Nanobody mutations at a leucine-centred face of a DUF2958 domain-containing protein

One exposed leucine sits at the middle of this site, and much of the binder's oily surface gathers around it. The target is a DUF2958 domain-containing protein from Pseudomonadota; the sequence may be one domain of a longer protein. The binder is a nanobody, a single antibody domain that reaches its target mainly through three loops, CDR1, CDR2 and CDR3. Nothing here was measured at the bench: structures and binding effects alike are computational predictions.

Target sequence: MIDLASRSAGEDVNPYPLVELFTPNANATWLLAELDPGEPDRAFGLSDLGLGLPELGYVALSELRAIRGPLGLAVERDQHFIADRQLSAYADVAHDRRRIET

Starting nanobody sequence: QVQLQESGGGSVQPGGSLTLSCAASGYIYSISAMGWFRQAPGKENEGVAAILTSSSITTYADSVKGRFTISRDNAKDTVYLRMNSLKPEDTAIYYCASADSRYYGYDEDLYWGQGTQVTVSS

Co-folded model of the target and the binder:
Amino acid sequence: MIDLASRSAGEDVNPYPLVELFTPNANATWLLAELDPGEPDRAFGLSDLGLGLPELGYVALSELRAIRGPLGLAVERDQHFIADRQLSAYADVAHDRRRIET
Amino acid sequence: QVQLQESGGGSVQPGGSLTLSCAASGYIYSISAMGWFRQAPGKENEGVAAILTSSSITTYADSVKGRFTISRDNAKDTVYLRMNSLKPEDTAIYYCASADSRYYGYDEDLYWGQGTQVTVSS
Repeated sequence: MIDLASRSAGEDVNPYPLVELFTPNANATWLLAELDPGEPDRAFGLSDLGLGLPELGYVALSELRAIRGPLGLAVERDQHFIADRQLSAYADVAHDRRRIET
Repeated sequence: QVQLQESGGGSVQPGGSLTLSCAASGYIYSISAMGWFRQAPGKENEGVAAILTSSSITTYADSVKGRFTISRDNAKDTVYLRMNSLKPEDTAIYYCASADSRYYGYDEDLYWGQGTQVTVSS
């Protein structure tokens, strides 16, 4: 059966975040949407580096995997995260609160 | 204690460029991110750009994307803000800020520099 998935290359809809990542000892958090198979190292999402400036944009997964906080701890996935709204809605709240809230 | 020292501000015509520097000193071992905020006359403080100290991951305000670039010195605790295609709306006092892993990153939890003036006018 032909898969006519509406996810086409280059279409920029307002996705739901699929995963939440965080640094346990550096106060950084990301909400990331599903990867584009054609760009496996580039994730779209909301980034919060602990400076009160959350931003929607792209981040390299290789950069995320390389992060070590001041105590040497790596980025972790929040196993309990389930999105209840689109990335844009998380971004609006985060800009108002100056941090990602989930 | 962390101390932040900005430099590089000044006056420039629209379309011009400036580069700001911020050097961190003192007890810097807990700094997790550094960045820039600005306050224009009569307006609230707004974030401009941020960078993690241990990677090249950055964030930018929508109003400066594509025009401003934050970077850091490889060996150090110095960050730079390269500002291109400056507009009169970019006129503000620019403050360096740093996040400490012991705090949540609210404004009152950040370390702040004294600010450097950037003026963009014809």

Numbering runs sequentially along each chain. The central leucine is target Leu51. In the starting model it is packed by binder Ala33 (CDR1), Phe37 (framework), Ala50 (CDR2), and Ala99 and Leu110 (CDR3). Beside it, CDR2 covers a second oily patch: binder Leu52 packs on target Trp30, Leu49 and Ile67, and binder Ile57 on Leu49, Val59, Glu63, Leu64 and Ile67. Polar contacts ring this core. Binder Ser56 hydrogen-bonds to target Glu63, binder Lys65 forms a salt bridge with target Glu55, and the backbone of binder Tyr103 hydrogen-bonds to target Asn27. This design is the first reference; each round compares a variant with the reference of the moment, which changes only when a variant is predicted to bind better.

After p.Ala33Ser/p.Asp107Phe, the binder is predicted to show parity in affinity with the reference. Ala33, in CDR1, packs on target Leu51; Ser33 keeps that contact, adds packing on Leu49 and hydrogen-bonds to the Leu49 backbone. In CDR3, Asp107 only grazes target Arg98, whereas Phe107 packs against it. The added contacts bring no predicted net gain, and the model does not show what offsets them. The reference stays.

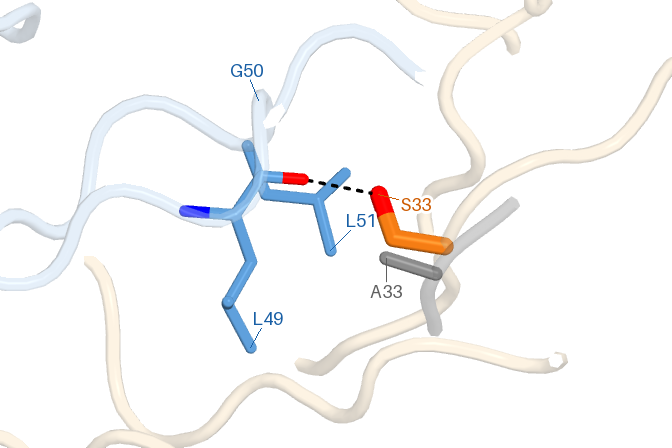
Close-up of p.Ala33Ser with target Leu49, Gly50 and Leu51; the old side chain is gray, the new one orange and the target's residues blue. Each close-up shows one of several predicted models, with close polar atoms joined by dashes; the description keeps to bonds found in a majority of the models.

The p.Ala50Trp/p.Leu52Thr/p.Ala99Met variant's predicted engagement with the target fades severely. In the reference, Ala50 (CDR2) and Ala99 (CDR3) are small residues packed on target Leu51, while Leu52 (CDR2) packs on Trp30, Leu49 and Ile67. The variant has no reliably modelled placement, so its new contacts cannot be read. One plausible reason is size: Trp50 is far bulkier than the alanine it replaces. The three effects are not separated, and the reference is kept.

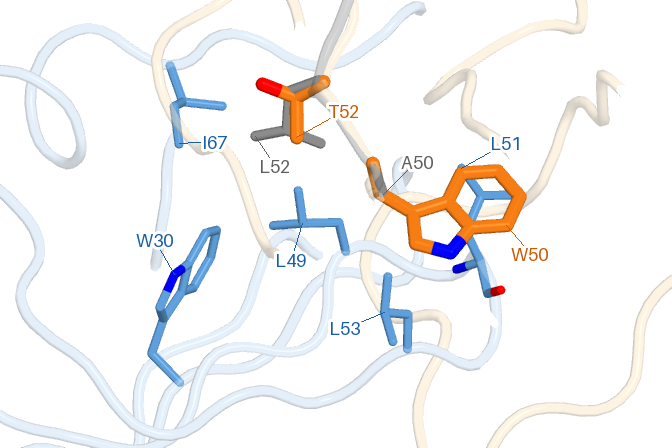
Close-up of p.Leu52Thr and p.Ala50Trp, with the variant laid onto the earlier design's pose, and target Trp30, Leu49, Leu51, Leu53 and Ile67.

With p.Thr59Arg/p.Tyr103His, the target is predicted to be engaged far worse than by the reference. Thr59, in CDR2, packs on target Ser47, Leu49 and Glu55, and its side chain hydrogen-bonds to the Leu53 backbone. Tyr103, in CDR3, holds Asn27 through its own backbone. No trustworthy pose emerges for the variant. Arginine is much longer than threonine and may not fit the same space, though the histidine could also contribute. The reference is unchanged.

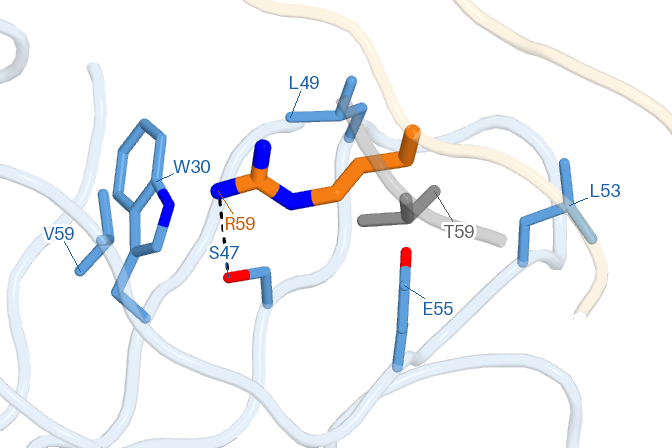
Close-up of p.Thr59Arg with target Trp30, Ser47, Leu49, Leu53, Glu55 and Val59.

Relative to the reference, predicted binding deteriorates greatly on entry of p.Ser55Leu/p.Tyr103Phe. Ser55 lies in CDR2, lightly touching target Glu63 and Ile67. At position 103 in CDR3, the change removes a hydroxyl, while the reference contact with Asn27 comes from the backbone. The variant's interface is not resolved with confidence. Leucine is larger than serine and may crowd this edge, but the pair cannot be untangled. The variant is not carried forward.

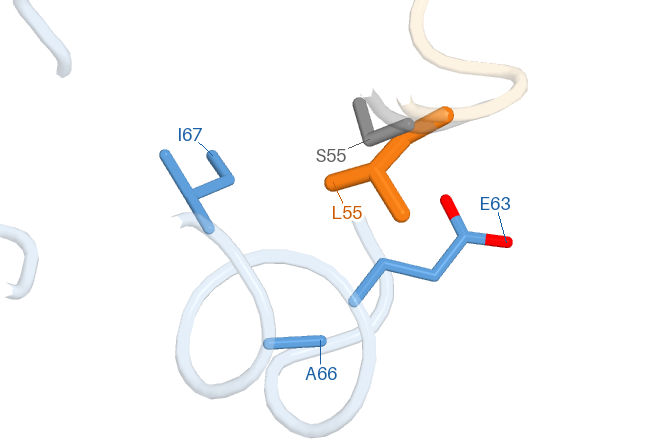
Close-up of p.Ser55Leu with target Glu63, Ala66 and Ile67.

On the target, p.Gly35Ala/p.Leu52His/p.Ile57Asn is a probable severe impairment. Gly35, in CDR1, lies lightly against target Leu51. Leu52 and Ile57, both in CDR2, cover the oily patch that includes Leu49 and Ile67, with Ile57 also reaching Val59 and Leu64. The new contacts cannot be assigned. Replacing two oily side chains with polar ones probably weakens this patch, although the added methyl at position 35 is not excluded as a cause. The reference remains in place.

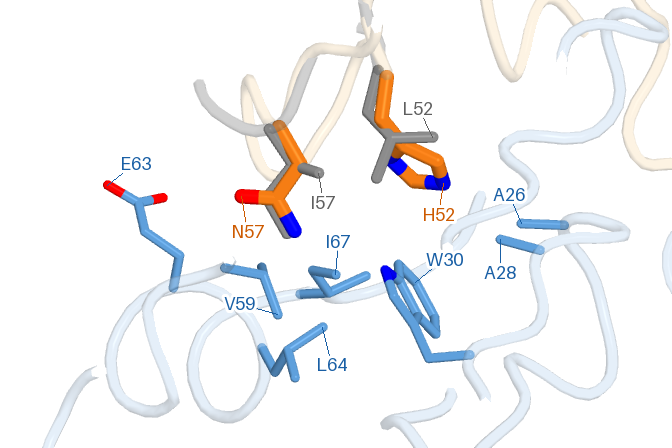
Close-up of p.Leu52His and p.Ile57Asn, with the variant laid onto the earlier design's pose, and target Ala26, Ala28, Trp30, Val59, Glu63, Leu64 and Ile67.

The p.Tyr104Phe/p.Asp107Asn change seems to do nothing for predicted binding. Both residues are in CDR3. Tyr104 makes only slight contact with target Asn27, while Phe104 packs on Pro24. Asp107 lies lightly against Arg98; Asn107 instead lightly meets Asn27. An oily contact is gained and a negative charge near an arginine is lost, which may balance out, but the contacts do not settle it. The reference is retained.

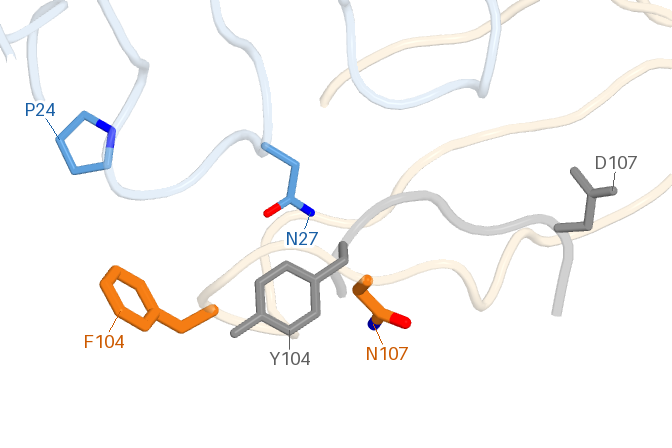
Close-up of p.Tyr104Phe and p.Asp107Asn, with the old binder laid onto the new pose, and target Pro24 and Asn27.

After p.Ala33Gln/p.Ile51Phe, the binder is predicted to show a large loss in affinity relative to the reference. Ala33 (CDR1) packs on target Leu51, and binder Ile51 (CDR2) lightly touches target Leu49. The model offers no dependable view of the replacements. Both are larger than the originals, and crowding near the two target leucines is a reasonable inference, with neither mutation isolated. The reference does not move.

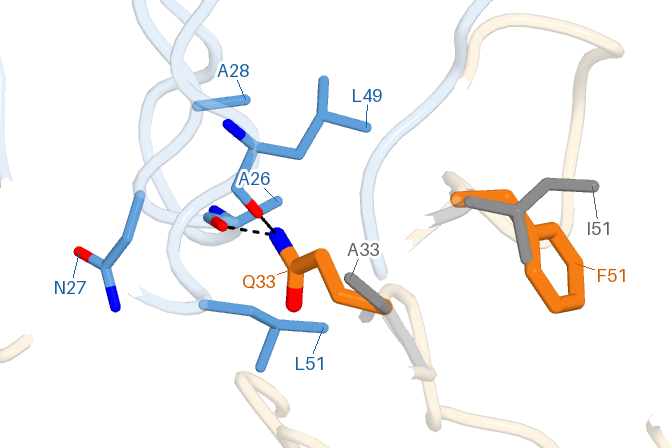
Close-up of p.Ala33Gln and p.Ile51Phe with target Ala26, Asn27, Ala28, Leu49 and Leu51.

The p.Ser56Leu/p.Ser98Asn variant's predicted engagement fades severely. Ser56, in CDR2, hydrogen-bonds to target Glu63 through its side chain; Ser98, in CDR3, only brushes Leu51. The variant's contacts are too uncertain to describe. A leucine side chain cannot hydrogen-bond to Glu63, which probably matters, but Asn98 may share the blame. The earlier design stays as the reference.

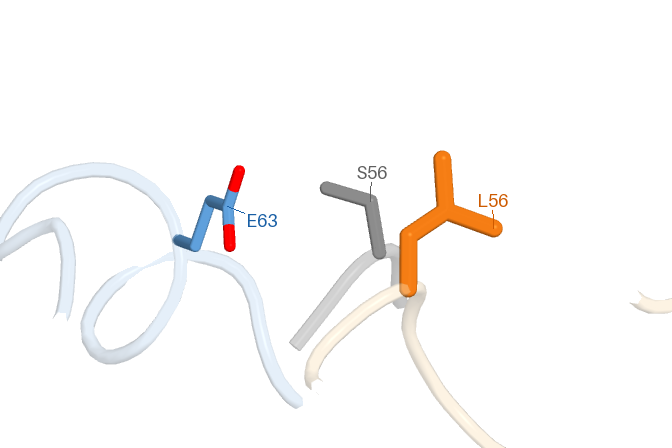
Close-up of p.Ser56Leu with target Glu63.

With p.Met34Val/p.Thr59Phe/p.Asp107Trp, the target is predicted to be engaged far worse than by the reference. Met34 (CDR1) lightly contacts target Leu51, and Asp107 (CDR3) does the same with Arg98. Thr59 (CDR2) is more involved, packing on Ser47, Leu49 and Glu55 and hydrogen-bonding to the Leu53 backbone. The new arrangement is not confidently modelled. Phenylalanine cannot make that side-chain hydrogen bond and is bulkier than threonine, a possible but unisolated cause. The reference holds.

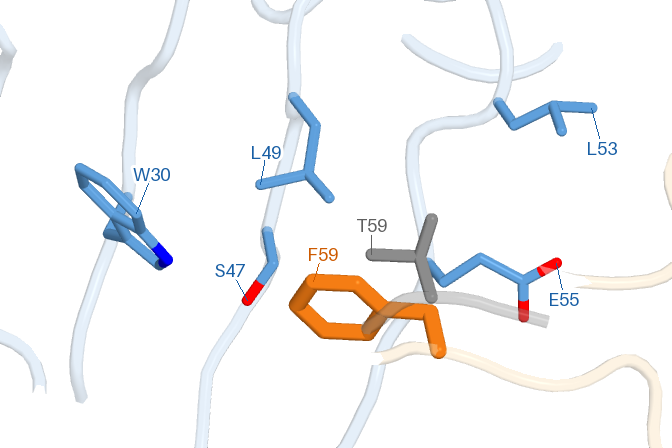
Close-up of p.Thr59Phe with target Trp30, Ser47, Leu49, Leu53 and Glu55.

Relative to the reference, predicted binding deteriorates greatly with p.Ser55Arg/p.Ser98Lys/p.Tyr106Met. Ser55 (CDR2) has light contact with target Glu63 and Ile67, Ser98 (CDR3) with Leu51, and Tyr106 (CDR3) has no steady target contact. No clear interface is predicted for the variant. Two small serines give way to long, charged side chains, which may be poorly accommodated; which one matters most is unknown. The reference is unaltered.

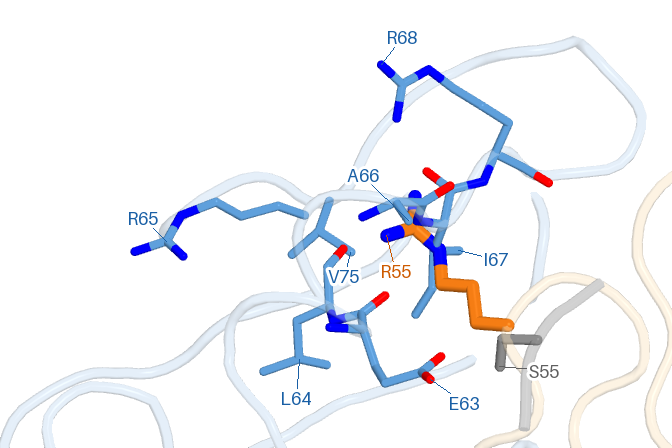
Close-up of p.Ser55Arg, with the variant laid onto the earlier design's pose, and target Glu63, Leu64, Arg65, Ala66, Ile67, Arg68 and Val75.

On the target, p.Ser55Thr/p.Thr59Ile is a probable improvement. Both positions are in CDR2. Thr55 now packs on target Ile67, which Ser55 only grazed. Ile59 packs on Leu49 and Leu53, giving up the former contacts with Ser47 and Glu55 and the hydrogen bond to the Leu53 backbone. Ala33 also gains packing on Leu49, while binder Ser32, Tyr60 and Lys65 lose listed contacts and Asp62 lies near the like-charged Glu55. The added oily contact probably outweighs these losses, but the pair shares the credit. This variant becomes the reference, carrying Thr55 and Ile59.

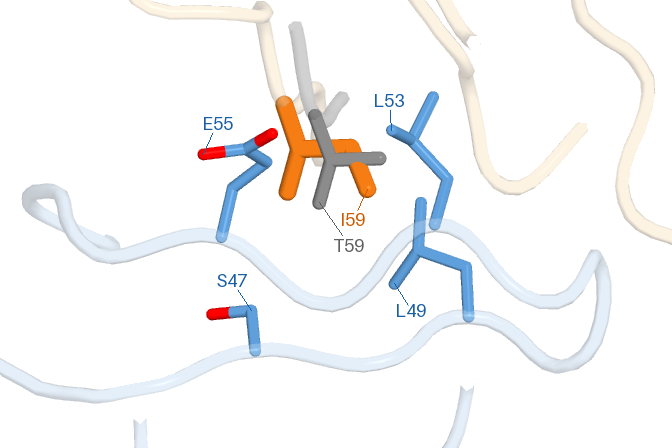
Close-up of p.Thr59Ile with target Ser47, Leu49, Leu53 and Glu55.

The p.Ile57Tyr/p.Gly105Leu change seems to hurt predicted binding badly. Ile57 (CDR2) packs on target Leu49, Val59, Glu63, Leu64 and Ile67; Gly105 (CDR3) only skims Asn27. The variant's pose is unreliable. Tyrosine is larger and more polar than isoleucine and may suit these oily surroundings less well, but the new side chain at position 105 clouds the reading. The reference keeps Ile57 and Gly105.

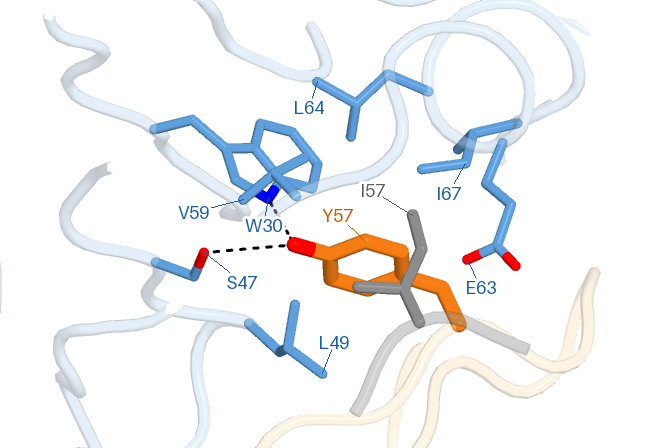
Close-up of p.Ile57Tyr with target Trp30, Ser47, Leu49, Val59, Glu63, Leu64 and Ile67.

After p.Ile31Thr/p.Leu52Thr/p.Gly105Phe, the binder is predicted to show a large loss in affinity relative to the reference. Ile31 (CDR1) packs on target Arg68 and Gly69, Leu52 (CDR2) on Trp30, Leu49 and Ile67, and Gly105 (CDR3) barely meets Asn27. The replacements have no settled modelled contacts. Two oily residues become smaller, more polar threonines, probably at some cost in packing; the phenylalanine's share is unknown. The reference is not replaced.

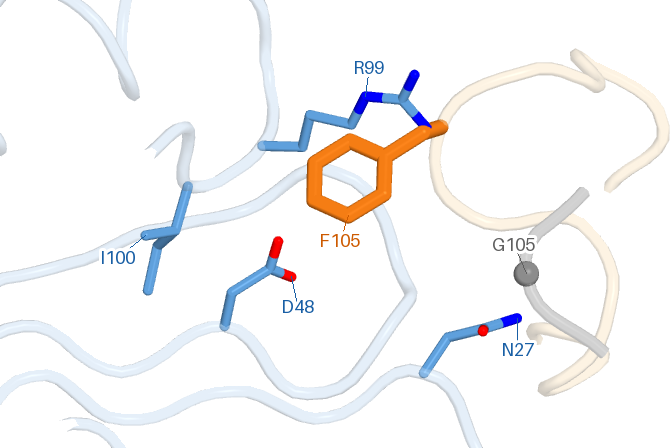
Close-up of p.Gly105Phe, with the variant laid onto the earlier design's pose, and target Asn27, Asp48, Arg99 and Ile100.

The p.Ala33Leu/p.Gly105Val/p.Leu110Phe variant's predicted engagement fades severely. Ala33 (CDR1) packs on target Leu49 and Leu51, Leu110 (CDR3) on Leu51, and Gly105 (CDR3) lightly touches Asn27. No dependable contacts can be listed afterwards. All three replacements are bulkier, so crowding is a fair inference even though the chemistry remains oily. None is singled out, and the reference persists.

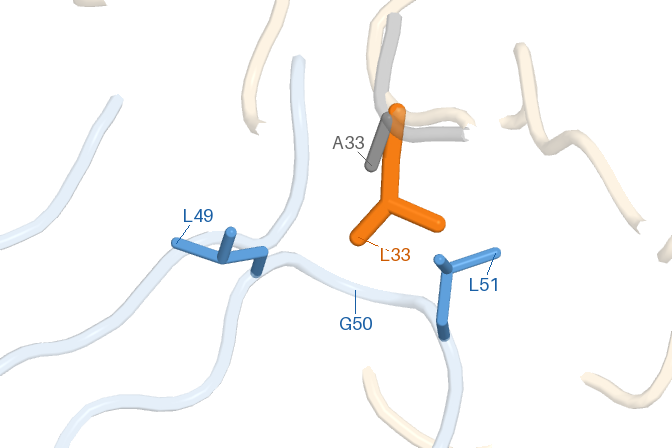
Close-up of p.Ala33Leu, with the variant laid onto the earlier design's pose, and target Leu49, Gly50 and Leu51.

With p.Leu52Phe/p.Ile59Tyr/p.Tyr104Leu, the target is predicted to be engaged far worse than by the reference. Leu52 (CDR2) packs on target Trp30, Leu49 and Ile67, Ile59 (CDR2) on Leu49 and Leu53, and Tyr104 (CDR3) on Pro24 and Asn25. The variant cannot be placed confidently. Two aromatic rings replace smaller side chains in CDR2, where space may be short, while the loss of Tyr104 may also count. The reference continues.

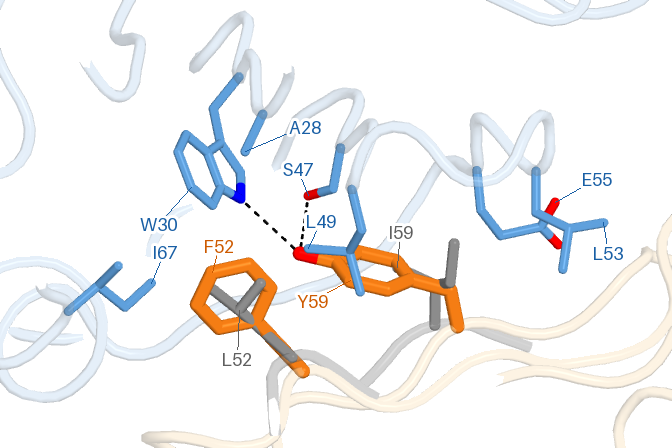
Close-up of p.Ile59Tyr and p.Leu52Phe with target Ala28, Trp30, Ser47, Leu49, Leu53, Glu55 and Ile67.

Relative to the reference, predicted binding deteriorates greatly on entry of p.Gly35Trp/p.Gly105Thr. Gly35 (CDR1) lies lightly against target Leu51, and Gly105 (CDR3) against Asn27. The resulting interface is unclear. Tryptophan is the largest side chain and replaces the smallest residue, so a clash is plausible, though Thr105 is not cleared. The reference retains both glycines.

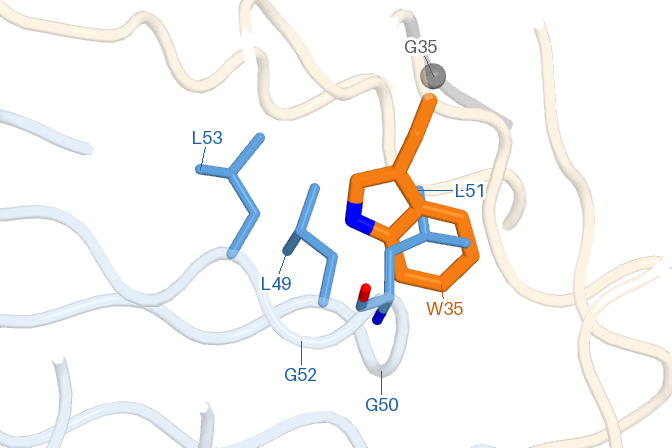
Close-up of p.Gly35Trp, with the variant laid onto the earlier design's pose, and target Leu49, Gly50, Leu51, Gly52 and Leu53.

On the target, p.Ala50Trp/p.Ser56His/p.Ser98Trp is a probable severe impairment. Ala50 (CDR2) sits lightly against target Leu49, Leu51 and Leu53, and Ser98 (CDR3) against Leu51. Ser56 (CDR2) now reaches Glu63 through its backbone. The variant's contacts remain unresolved. Two tryptophans are probably too bulky near the central leucines, with His56 a further possible cause. The reference is kept.

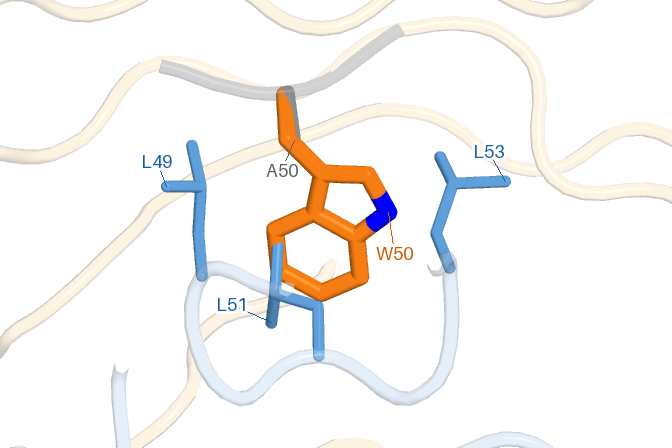
Close-up of p.Ala50Trp, with the variant laid onto the earlier design's pose, and target Leu49, Leu51 and Leu53.

The p.Ser56Thr/p.Ser101Tyr/p.Arg102Lys change seems to help predicted binding. Thr56 (CDR2) keeps the backbone hydrogen bond to target Glu63 and adds one from its side chain. In CDR3, Ser101 barely reaches Asn25, whereas Tyr101 packs on Asn25, Ala26, Gly69 and Pro70. Arg102 has no steady contact; Lys102 forms a backbone-to-backbone hydrogen bond with Asn25. Tyr103 gains Leu71 as Tyr104 loses Asn25. The broad tyrosine probably contributes, but the three are not separated. This variant becomes the reference, adding Thr56, Tyr101 and Lys102 to Thr55 and Ile59.

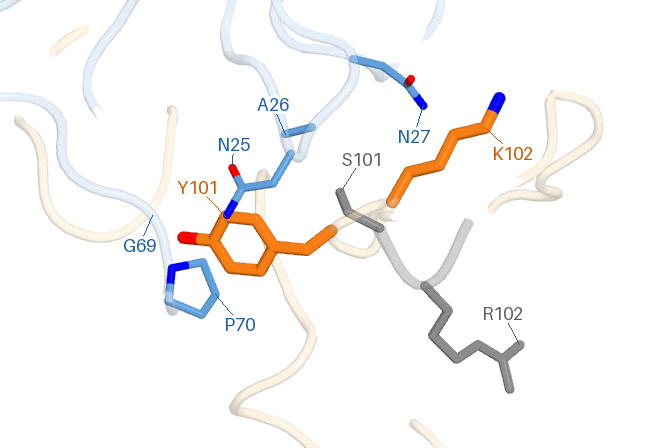
Close-up of p.Ser101Tyr and p.Arg102Lys with target Asn25, Ala26, Asn27, Gly69 and Pro70.

After p.Thr55Ser/p.Ile59Thr/p.Glu108Asn, the binder is predicted to show a plain loss in affinity relative to the reference. The two CDR2 changes restore the original residues. Ser55 only grazes target Ile67; Thr59 regains Ser47, Glu55 and the hydrogen bond to the Leu53 backbone, and Tyr60 and Lys65 regain contacts with Glu55. In CDR3, Glu108 loses its slight touch on Asn27, and Tyr103 loses Leu71. More polar contacts therefore do not mean better predicted binding here; the oily fit of Thr55 and Ile59 is probably worth more, though Asn108 may contribute. The reference stands.

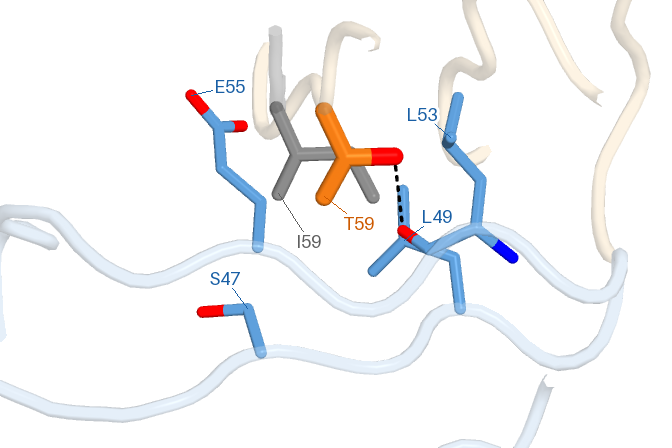
Close-up of p.Ile59Thr with target Ser47, Leu49, Leu53 and Glu55.

The best design overall is therefore the one carrying p.Ser55Thr/p.Ser56Thr/p.Thr59Ile/p.Ser101Tyr/p.Arg102Lys. It is predicted to bind far better than the starting nanobody, with moderate confidence in its modelled interface.

Final nanobody sequence: QVQLQESGGGSVQPGGSLTLSCAASGYIYSISAMGWFRQAPGKENEGVAAILTSTTITIYADSVKGRFTISRDNAKDTVYLRMNSLKPEDTAIYYCASADYKYYGYDEDLYWGQGTQVTVSS

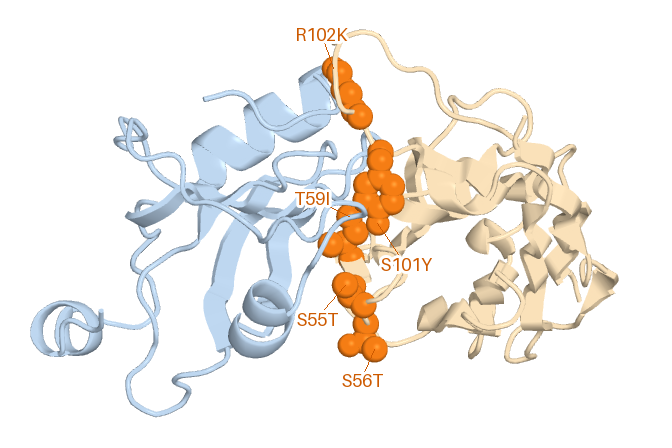
The whole final complex, with the target pale blue, the binder pale orange and the side chains that differ from the start shown as orange spheres.

Taken together, the predictions favor a compact, oily centre with selected polar contacts at its edge. Around target Leu51, small residues at binder positions 33, 35 and 50 are the safer choice: serine is tolerated at 33, while every variant with a larger side chain there, or any replacement at 35 or 50, falls sharply, always alongside other mutations. Leu52 and Ile57 carry the patch around Trp30, Val59, Leu64 and Ile67, and no replacement tried at either is tolerated in its combination. At position 59, isoleucine is favored over threonine, while arginine, phenylalanine and tyrosine appear only in much weaker variants.

At the edge, threonine suits position 55 beside Ile67 and position 56 beside Glu63; leucine and arginine at 55, and leucine and histidine at 56, accompany large predicted losses. In CDR3, a tyrosine at 101 covers Asn25, Ala26, Gly69 and Pro70, and Lys102 adds a backbone link to Asn25, though their separate worth is unknown. Gly105 is best left alone, since all four replacements occur in much weaker variants. Position 107 is more forgiving: phenylalanine and asparagine leave predicted binding about level, and tryptophan appears only in a poor combination. What to avoid, then, is bulk beside the central leucines, polar groups in place of Leu52 or Ile57, and the assumption that each extra contact brings stronger predicted binding.